Reshaping a nanobody's contact surface against an SRPBCC domain

The target is an SRPBCC domain-containing protein from Micrococcales, and the sequence used here may be one domain of a longer chain. SRPBCC proteins share a fold in which a curved sheet and a long helix enclose a largely hydrophobic cavity. The binder is a nanobody, a single antibody domain that reaches its target mainly through three loops, CDR1, CDR2 and CDR3. Residues are numbered sequentially along each chain shown, not by an antibody scheme.

Target sequence: MISMPVTGSTRVEDGVGIVTVTTECSTSLDDLWEAITAPERLARWFGQIQPKDDDAAMYDASLSTGWSGIIRVDLCEPPRVIRATFVDETEPPTVVSAVLAATGNGSQLTIEERGLPTDDLTVYVAGWHAQVDQLVAGLSGATPIEWRPRWEQLRADYRNRPPVQQ

Starting nanobody: QVQLVESGGGLVQAGGSLRLSCAASGFSVSYNPFWWYRQAPGKEREWVAAIRYDGGITWYADSVKGRFTISRDNAKNTVYLQMNSLKPEDTAVYYCNVKRKFPMSPKEEYWGQGTQVTVSA

Backbone model:
């Protein structure tokens, strides 16, 4: 059995930080889509997501990482693309995109978060990497990985990589 | 290294004014929210003022509304607290603070060492 590693990268564009995480999953494209969009599936790995009564594209969110705010879906093209803006009262909004593709043995997920502070992107790429590890473990029936210890390990790993010039 | 350094405290008579500064290094004050807190001897630290990441909205505790103004100067990488009509009850150590929390991060929180403000009757 060969597991595909989650990979991550960081970059700066136009003065804002961007992190990208990519993984391959053994599940079908449609199952992966359900896992990242359906509230009951998101509750297993991502957080509590509830529609707002006054806007069909808006969701109240309470994430497993402790973030709370509003998610506004900007684009949804099932089963391949969803893009959403994450908003709270004080922080800059960030835009999260997920792109899915079928592969020969399953599916591929690429997540990008854009709009981050640039002083230390390892915080955020490690965060998404650890969160995607949670998703992947759940899809494969493996033991869930605790997010915070995984984040600490991954952040150290990302800090030891040479920076990518742009 | 993120670092916050407060200055501008001192002794002032009631009714007077002071301007506190919070100089930031290791990150930009632009595009980050900031808070001011204060702590009087023997009391819990209490929130005073906040400024949104873009500078577009400010918030104040009821006890300081109309007297205190939070602002920032991106070119100097500094956040300010202008304190007018000071009262003896404003006597405290004042701290600037930045908190950041994004969807997939731990809470990031940084504090300065504080600057003493003493308001005499």
């Amino acid at each position: 059995m060969i597991s595909m590693p989650v990979t991550g990268s960081t970059r700066v564009e136009d003065g804002v930080g961007i992190v990208t995480v990519t993984t391959e999953c053994s599940t079908s494209l449609d199952d992966l889509w359900e896992a990242i969009t359906a509230p009951e599936r998101l509750a297993r790995w991502f957080g509590q997501i509830q529609p707002k009564d006054d806007d069909a594209a808006m969701y109240d969110a309470s994430l497993s990482t402790g973030w709370s705010g509003i998610i506004r879906v900007d684009l949804c093209e099932p089963p391949r693309v969803i893009r959403a803006t994450f908003v709270d009262e004080t922080e800059p909004p960030t835009v999260v995109s997920a792109v899915l593709a079928a592969t020969g043995n399953g599916s591929q997920l690429t997540i990008e978060e854009r709009g981050l502070p640039t002083d230390d992107l390892t915080v955020y790429v490690a965060g998404w990497h650890a969160q995607v590890d949670q998703l992947v473990a759940g899809l494969s029936g493996a033991t869930p990985i605790e997010w915070r210890p995984r984040w600490e390990q991954l952040r150290a790993d990302y800090r030891n990589r040479p920076p990518v010039q742009q | 290294q993120v670092q916050l350094v407060e200055s501008g405290g001192g002794l002032v008579q009631a009714g007077g004014s002071l301007r506190l500064s919070c100089a930031a290094s290791g990150f930009s004050v632009s595009y980050n929210p900031f808070w001011w807190y204060r702590q009087a001897p023997g009391k819990e630290r209490e929130w005073v003022a906040a400024i949104r990441y873009d500078g577009g909205i400010t918030w104040y505790a009821d006890s300081v509304k109309g007297r205190f103004t939070i602002s920032r100067d991106n070119a100097k990488n500094t956040v300010y607290l202008q304190m007018n009509s000071l009262k003896p009850e404003d006597t405290a150590v004042y701290y600037c603070n930045v908190k950041r929390k994004f969807p997939m991060s731990p809470k990031e929180e940084y504090w300065g060492q504080g600057t003493q403000v003493t308001v005499s009757a």

Everything here is computed, not measured: the structures are models, and the effect of each sequence change was judged from how a structure prediction model rated the interface. Whether any of these designs binds in reality is unknown.

In the starting model, CDR3 does much of the work. Binder residue F102 lies among target residues E91, P92, T94, L116, P117 and Y124. P103 reaches the strand residues W67 and F86, and its backbone hydrogen-bonds to T65. M104 sits against F46, T65, G127, W128 and Q131, S105 touches Y124, and P106 meets W147, R148 and W151. At the charged edge, R100 forms a salt bridge with D119, while the K101 side chain hydrogen-bonds to the backbone of T65. CDR1 and CDR2 cover the target loop from T90 to P93: Y31 touches P92, P33 touches T90 and E91, and Y53 lies over E91, P92 and P93 while sharing a backbone-to-backbone hydrogen bond with T90. The target surface thus mixes greasy and aromatic patches with acidic residues.

The first mutation is Y53→F, in CDR2. Predicted binding is essentially unchanged, so the starting design remains the parent. F53 keeps the contacts of Y53 with E91, P92 and P93, and the backbone hydrogen bond with T90 also stays. The only chemical difference is the lost hydroxyl, which makes no target contact in the parent, and this probably explains why so little changes.

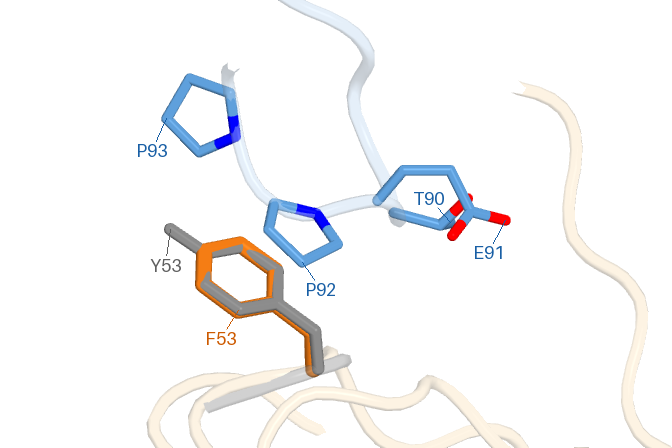
Close-up of Y53→F, with the old side chain in gray, the new one in orange and target residues T90, E91, P92 and P93 in blue. Throughout, dashed lines are the polar contacts of just the one model drawn; the text counts only contacts that most of the models share.

The next design carries M104→N, in the middle of CDR3. Its predicted affinity is lower than the parent's, and the mutation is dropped. M104 touches F46, T65, G127, W128 and Q131; N104 keeps only G127 and W128. Nearby, K101 gives up its hydrogen bond to the backbone of T65 and forms a salt bridge with D88, which does not make up for the change. A likely reason is that asparagine, shorter and polar, suits this largely nonpolar contact less well than methionine.

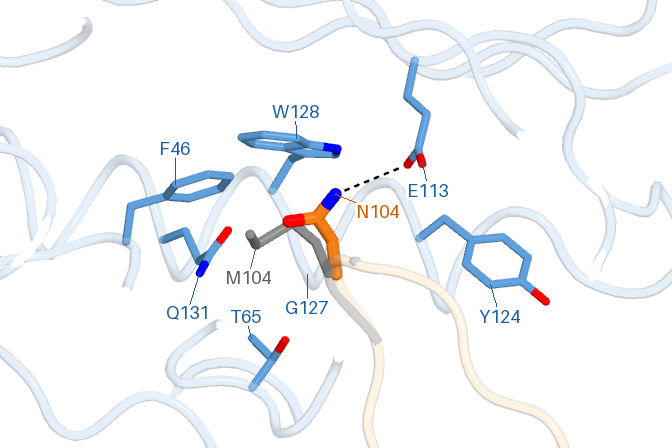
Close-up of M104→N, with target residues F46, T65, E113, Y124, G127, W128 and Q131.

S105→E changes the neighboring CDR3 position. This mutation is predicted to weaken binding greatly, and the parent stands. S105 touches Y124, and E105 reaches both Y124 and V123, so the new side chain does not lack contact. It does, however, bring a negative charge to a spot where the model shows no charged partner for it, a plausible cost. Elsewhere, Y31 loses P92, and Y53 loses its backbone hydrogen bond with T90 and its contact with P93.

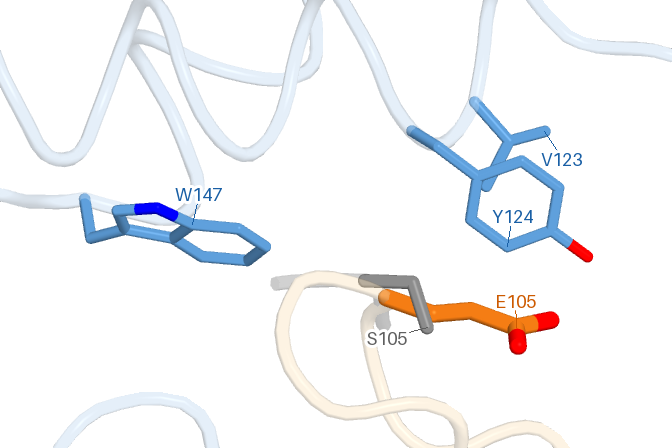
Close-up of S105→E, with target residues V123, Y124 and W147.

P33→G alters CDR1, where the parent's proline rests on T90 and E91. Predicted binding is stronger, and this design becomes the new parent. With the proline ring gone, the backbone of G33 hydrogen-bonds to E91, and the neighboring N32 also gains a hydrogen bond to E91. K101 changes partners, leaving the backbone of T65 for a salt bridge with D88, while Y31 loses its contact with P92. Glycine has no side chain to hold the loop away, which may be what lets the backbone engage the acidic E91.

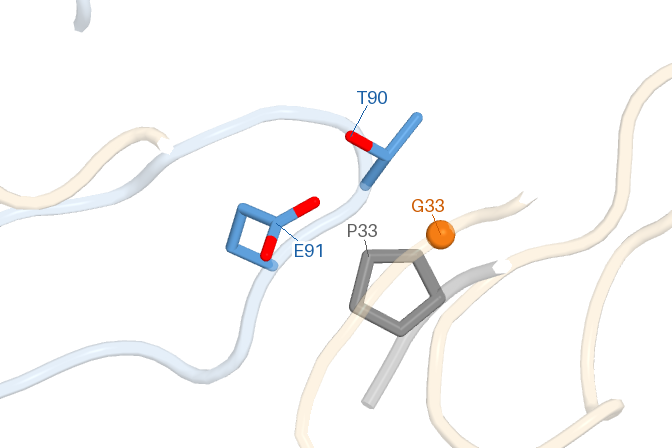
Close-up of P33→G, with target residues T90 and E91.

P103→Y places a large aromatic side chain in CDR3. Predicted affinity decreases, so the P33→G design remains the parent. At the site itself the model looks richer: Y103 keeps W67, F86 and the backbone hydrogen bond to T65, adds contacts with L63, V96 and E113, and hydrogen-bonds to T94 and E113. Yet G33 loses its hydrogen bond to E91, Y53 loses P93, and K101 no longer lies against D88. The contacts alone do not settle why the prediction falls; they do show that more local contact need not mean a better design.

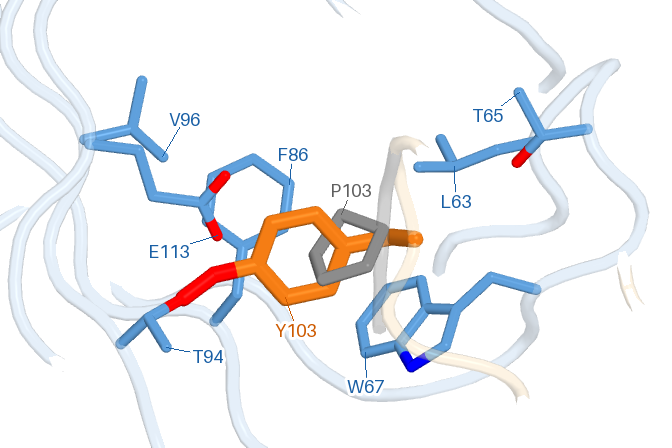
Close-up of P103→Y, with target residues L63, T65, W67, F86, T94, V96 and E113.

M104→P returns to the methionine position with a compact, rigid residue. The design is predicted to bind much more weakly than the parent, which is kept. P104 still touches G127, W128 and Q131 but loses F46 and T65, the same two residues that asparagine failed to reach. Proline is nonpolar, so polarity cannot be the whole story at this position; the shared shortfall is probably reach, which methionine's long side chain supplies. The backbone of G33 also switches from E91 to T90.

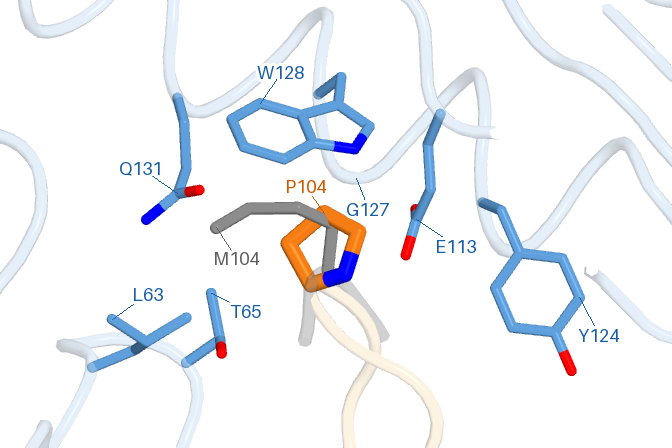
Close-up of M104→P, with target residues L63, T65, E113, Y124, G127, W128 and Q131.

K101→S trims a long, positively charged CDR3 side chain to a short, neutral one. Predicted binding is weaker, and the parent is unchanged. In the parent, K101 forms a salt bridge with D88, hydrogen-bonds to T90 and lies against E91. S101 makes only marginal contact with W67, D88 and E91. Losing a positive charge beside acidic residues is the simplest explanation.

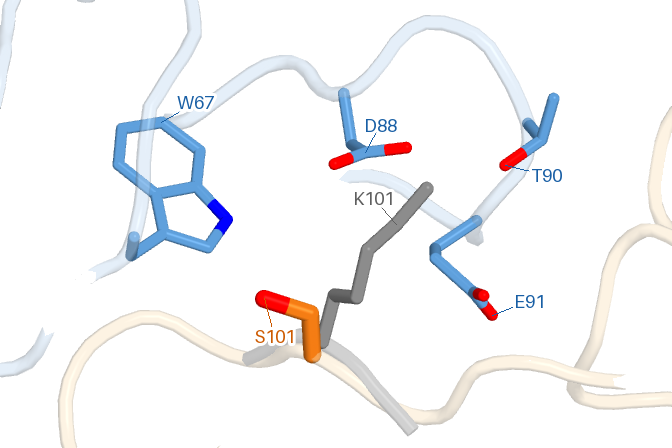
Close-up of K101→S, with target residues W67, D88, T90 and E91.

Y53→Q tests CDR2 again, exchanging the aromatic ring for a flexible polar chain. Predicted affinity drops sharply, and the mutation is not carried forward. Y53 covers E91, P92 and P93 and shares a backbone hydrogen bond with T90, whereas Q53 retains only P92. The hydrogen bonds from N32 and G33 to E91 disappear as well, as does the contact between W59 and T90. Phenylalanine held this position without the hydroxyl, so the missing piece is probably the ring.

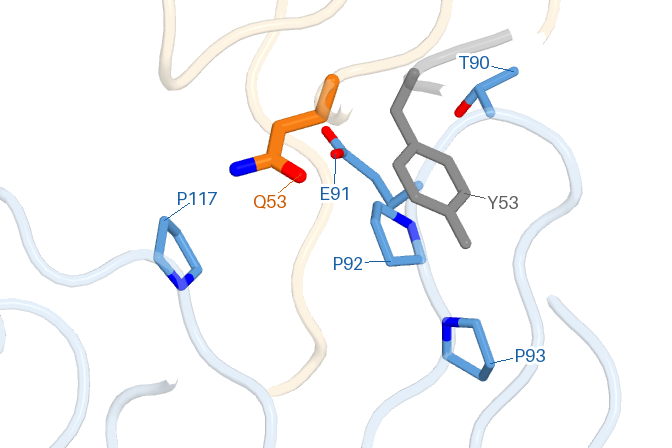
Close-up of Y53→Q, with target residues T90, E91, P92, P93 and P117.

S105→G removes the serine side chain altogether. The prediction is for weaker binding than the parent, which stays in place. G105 only brushes T65, V123, Y124 and W147, without the firmer contact that S105 makes with Y124. K101 regains the backbone of T65, but N32 and G33 lose their hydrogen bonds to E91, and Y53 loses the one it shares with T90. Glycine offers no side chain to fill the space and makes the loop more flexible, either of which could contribute.

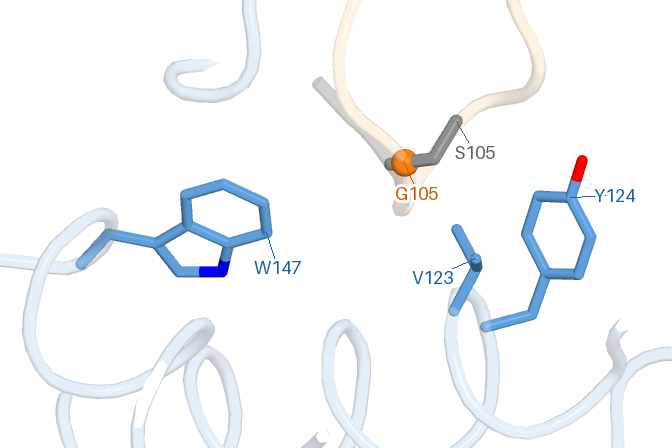
Close-up of S105→G, with target residues V123, Y124 and W147.

Y31→V swaps a large aromatic CDR1 side chain for a small branched one. Predicted affinity is lower, and the parent is retained. Y31 hydrogen-bonds to the backbone of G15 and rests on P117. V31 does neither, grazing E91 and P92 instead. Valine is probably too small to cover this part of the target.

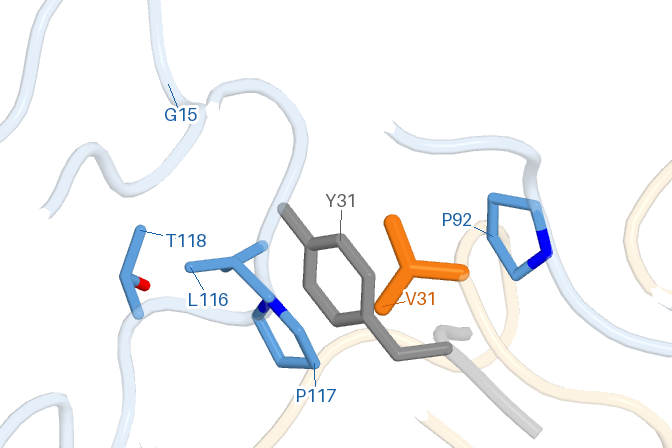
Close-up of Y31→V, with target residues G15, P92, L116, P117 and T118.

G33→Y puts a bulky side chain where the parent has none. Binding is predicted to be far weaker, so G33 stays. Y33 touches T90 and hydrogen-bonds to the backbone of E89, but the backbone hydrogen bond from position 33 to E91 is gone. So are the N32 hydrogen bond to E91, the R52 contact with T90 and the backbone pairing of Y53 with T90. The likely problem is size: a large side chain here appears to disturb the close fit around T90 and E91.

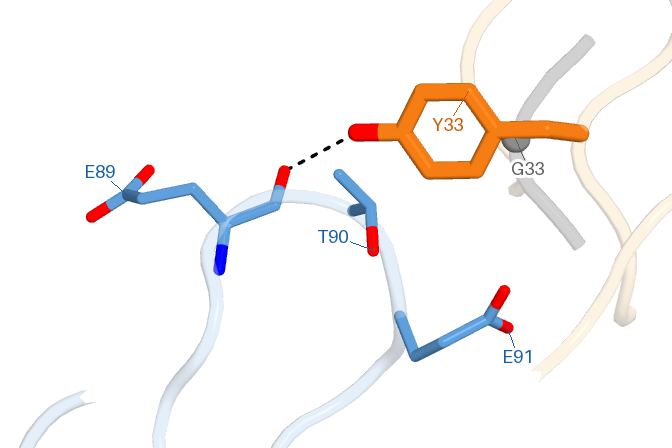
Close-up of G33→Y, with target residues E89, T90 and E91.

Y31→L offers a longer nonpolar side chain than valine at the same CDR1 position. This too is predicted to weaken binding, and the parent does not change. L31 makes only light contact with G15, E91, P92 and P117, and the side-chain hydrogen bond to the backbone of G15 is lost. N32 and G33 also lose their hydrogen bonds to E91. Leucine is greasy but not aromatic, so greasiness alone does not seem to replace the tyrosine.

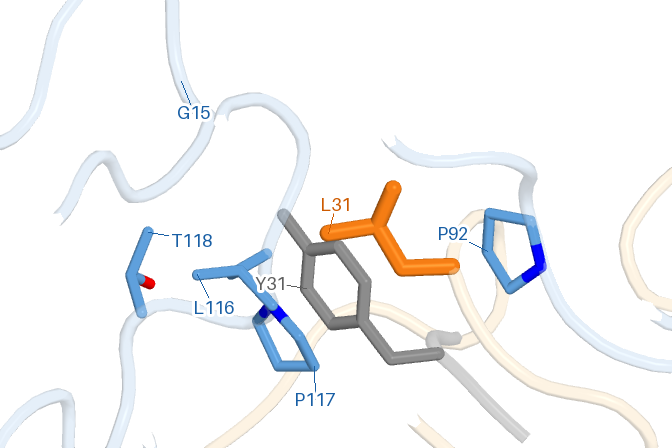
Close-up of Y31→L, with target residues G15, P92, L116, P117 and T118.

N32→H changes the residue between Y31 and G33. Predicted binding is stronger than the parent's, and the histidine is carried forward. N32 hydrogen-bonds to E91; H32 keeps that bond and also rests against the same residue. Histidine combines a polar character with a larger, aromatic side chain, which may let it hold E91 more fully.

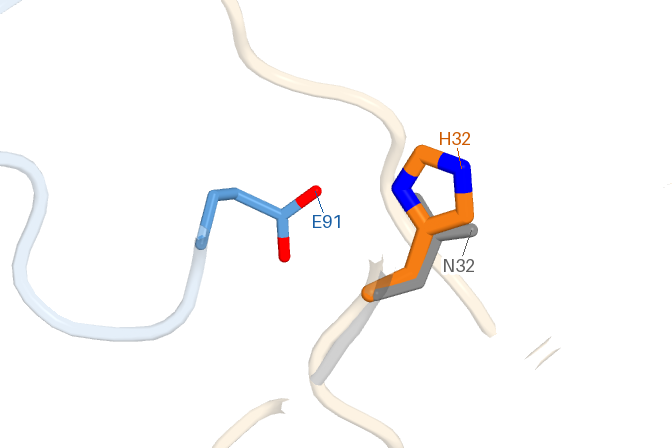
Close-up of N32→H, with target residue E91.

Y31→F removes only the hydroxyl from the CDR1 tyrosine. It is predicted to strengthen binding, and the design becomes the new parent. The hydrogen bond to the backbone of G15 is lost, but F31 keeps P92, L116 and P117 and adds V16. The backbone of G33 gains a hydrogen bond with that of T90, while K107 loses its contact with G66. Against these mostly nonpolar neighbors, an aromatic ring without a polar group is a reasonable match, and this fits the poorer results with nonaromatic valine and leucine.

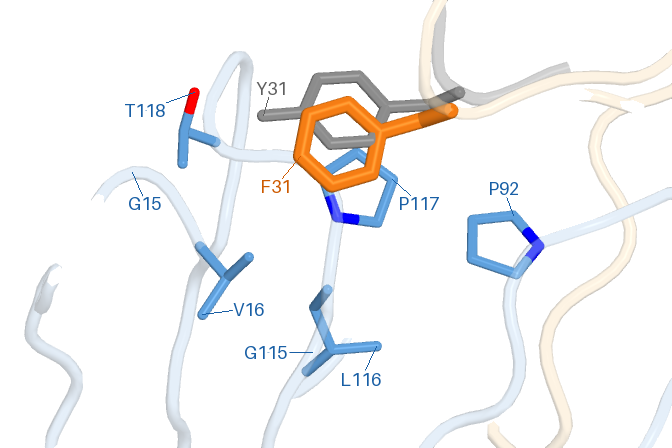
Close-up of Y31→F, with target residues G15, V16, P92, G115, L116, P117 and T118.

F102→I replaces the central aromatic residue of CDR3 with a smaller aliphatic one. Predicted affinity decreases, and F102 is kept. The phenylalanine touches E91, P92, T94, L116, P117 and Y124; isoleucine holds on to P117 and Y124 only. R100 gains a hydrogen bond to Y124 and the backbone of S28 gains one to D119, but H32 leaves E91 for P117 and G33 loses its backbone pairing with T90. The smaller side chain probably cannot span the same surface.

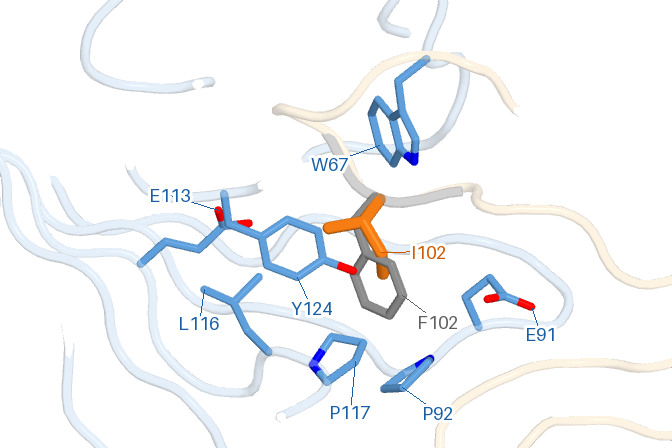
Close-up of F102→I, with target residues W67, E91, P92, E113, L116, P117 and Y124.

R100→S removes a positive charge at the start of the CDR3 contact region. Predicted binding is weaker, and the parent stands. R100 forms a salt bridge with D119, while S100 has no lasting contact with the target. The backbone of S28 picks up a hydrogen bond to D119, but H32 loses its contact with E91 and G33 its backbone bond with T90. The lost charge pairing is the most direct explanation.

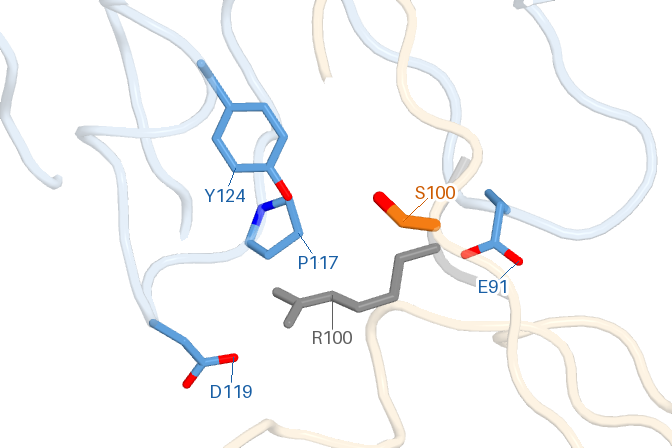
Close-up of R100→S, with target residues E91, P117, D119 and Y124.

Y53→P tries a compact, nonaromatic ring in CDR2. The design has lower predicted affinity than the parent, so Y53 remains. P53 touches P92 but loses E91, P93 and the backbone hydrogen bond with T90. D54 gains P92 and R100 gains P117, while F31 moves to D119 and gives up V16, P92 and L116. As with glutamine, the flat aromatic surface is missing, which is probably part of the cost.

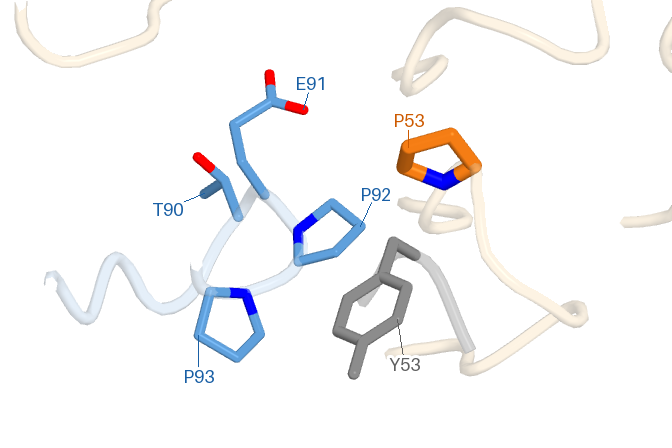
Close-up of Y53→P, with target residues T90, E91, P92 and P93.

The best design overall is therefore the parent that stands at this point, carrying Y31→F/N32→H/P33→G, a run of adjacent changes in CDR1. Its predicted binding is far stronger than that of the starting design, and the model is confident in its interface.

Final nanobody: QVQLVESGGGLVQAGGSLRLSCAASGFSVSFHGFWWYRQAPGKEREWVAAIRYDGGITWYADSVKGRFTISRDNAKNTVYLQMNSLKPEDTAVYYCNVKRKFPMSPKEEYWGQGTQVTVSA

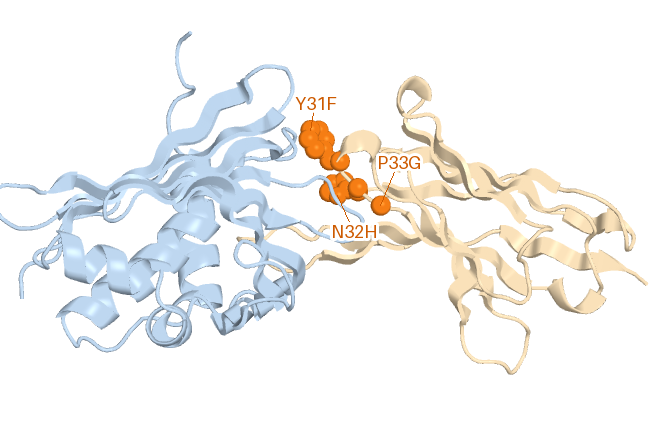
The whole final complex, with the target in pale blue, the nanobody in pale orange and the side chains that differ from the start shown as orange spheres.

Taken together, the predictions favor a binder that meets each part of this target with matching chemistry. Around V16, P92, L116 and P117, position 31 does best with an aromatic side chain, and phenylalanine is preferred to tyrosine; valine and leucine fall short. At E91, histidine at position 32 improves on asparagine, while position 33 favors glycine over both proline and tyrosine, consistent with a need for the backbone to come close.

In CDR2, position 53 wants an aromatic ring over E91, P92 and P93. Tyrosine and phenylalanine are about equal there, and glutamine and proline are worse. In CDR3, F102 is favored over the smaller isoleucine, and M104 over asparagine or proline, which suggests a long, nonpolar side chain against F46 and the helix around W128. Position 105 favors small, polar serine: glycine gives up contact, and glutamate is much worse. Proline is the better choice at 103, although the contacts do not say why tyrosine loses.

The acidic residues call for positive charge, with R100 facing D119 and K101 facing D88; serine at either position is predicted to cost affinity. What to avoid, then, is a negative charge near Y124, bulk at position 33, and small or nonaromatic replacements at 31, 53 and 102. Residues such as W35, R52, W59 and P106 also touch the target but were never varied, so their importance remains open. Several mutations also shifted contacts far from their own site, so each of these reasons remains an inference from models.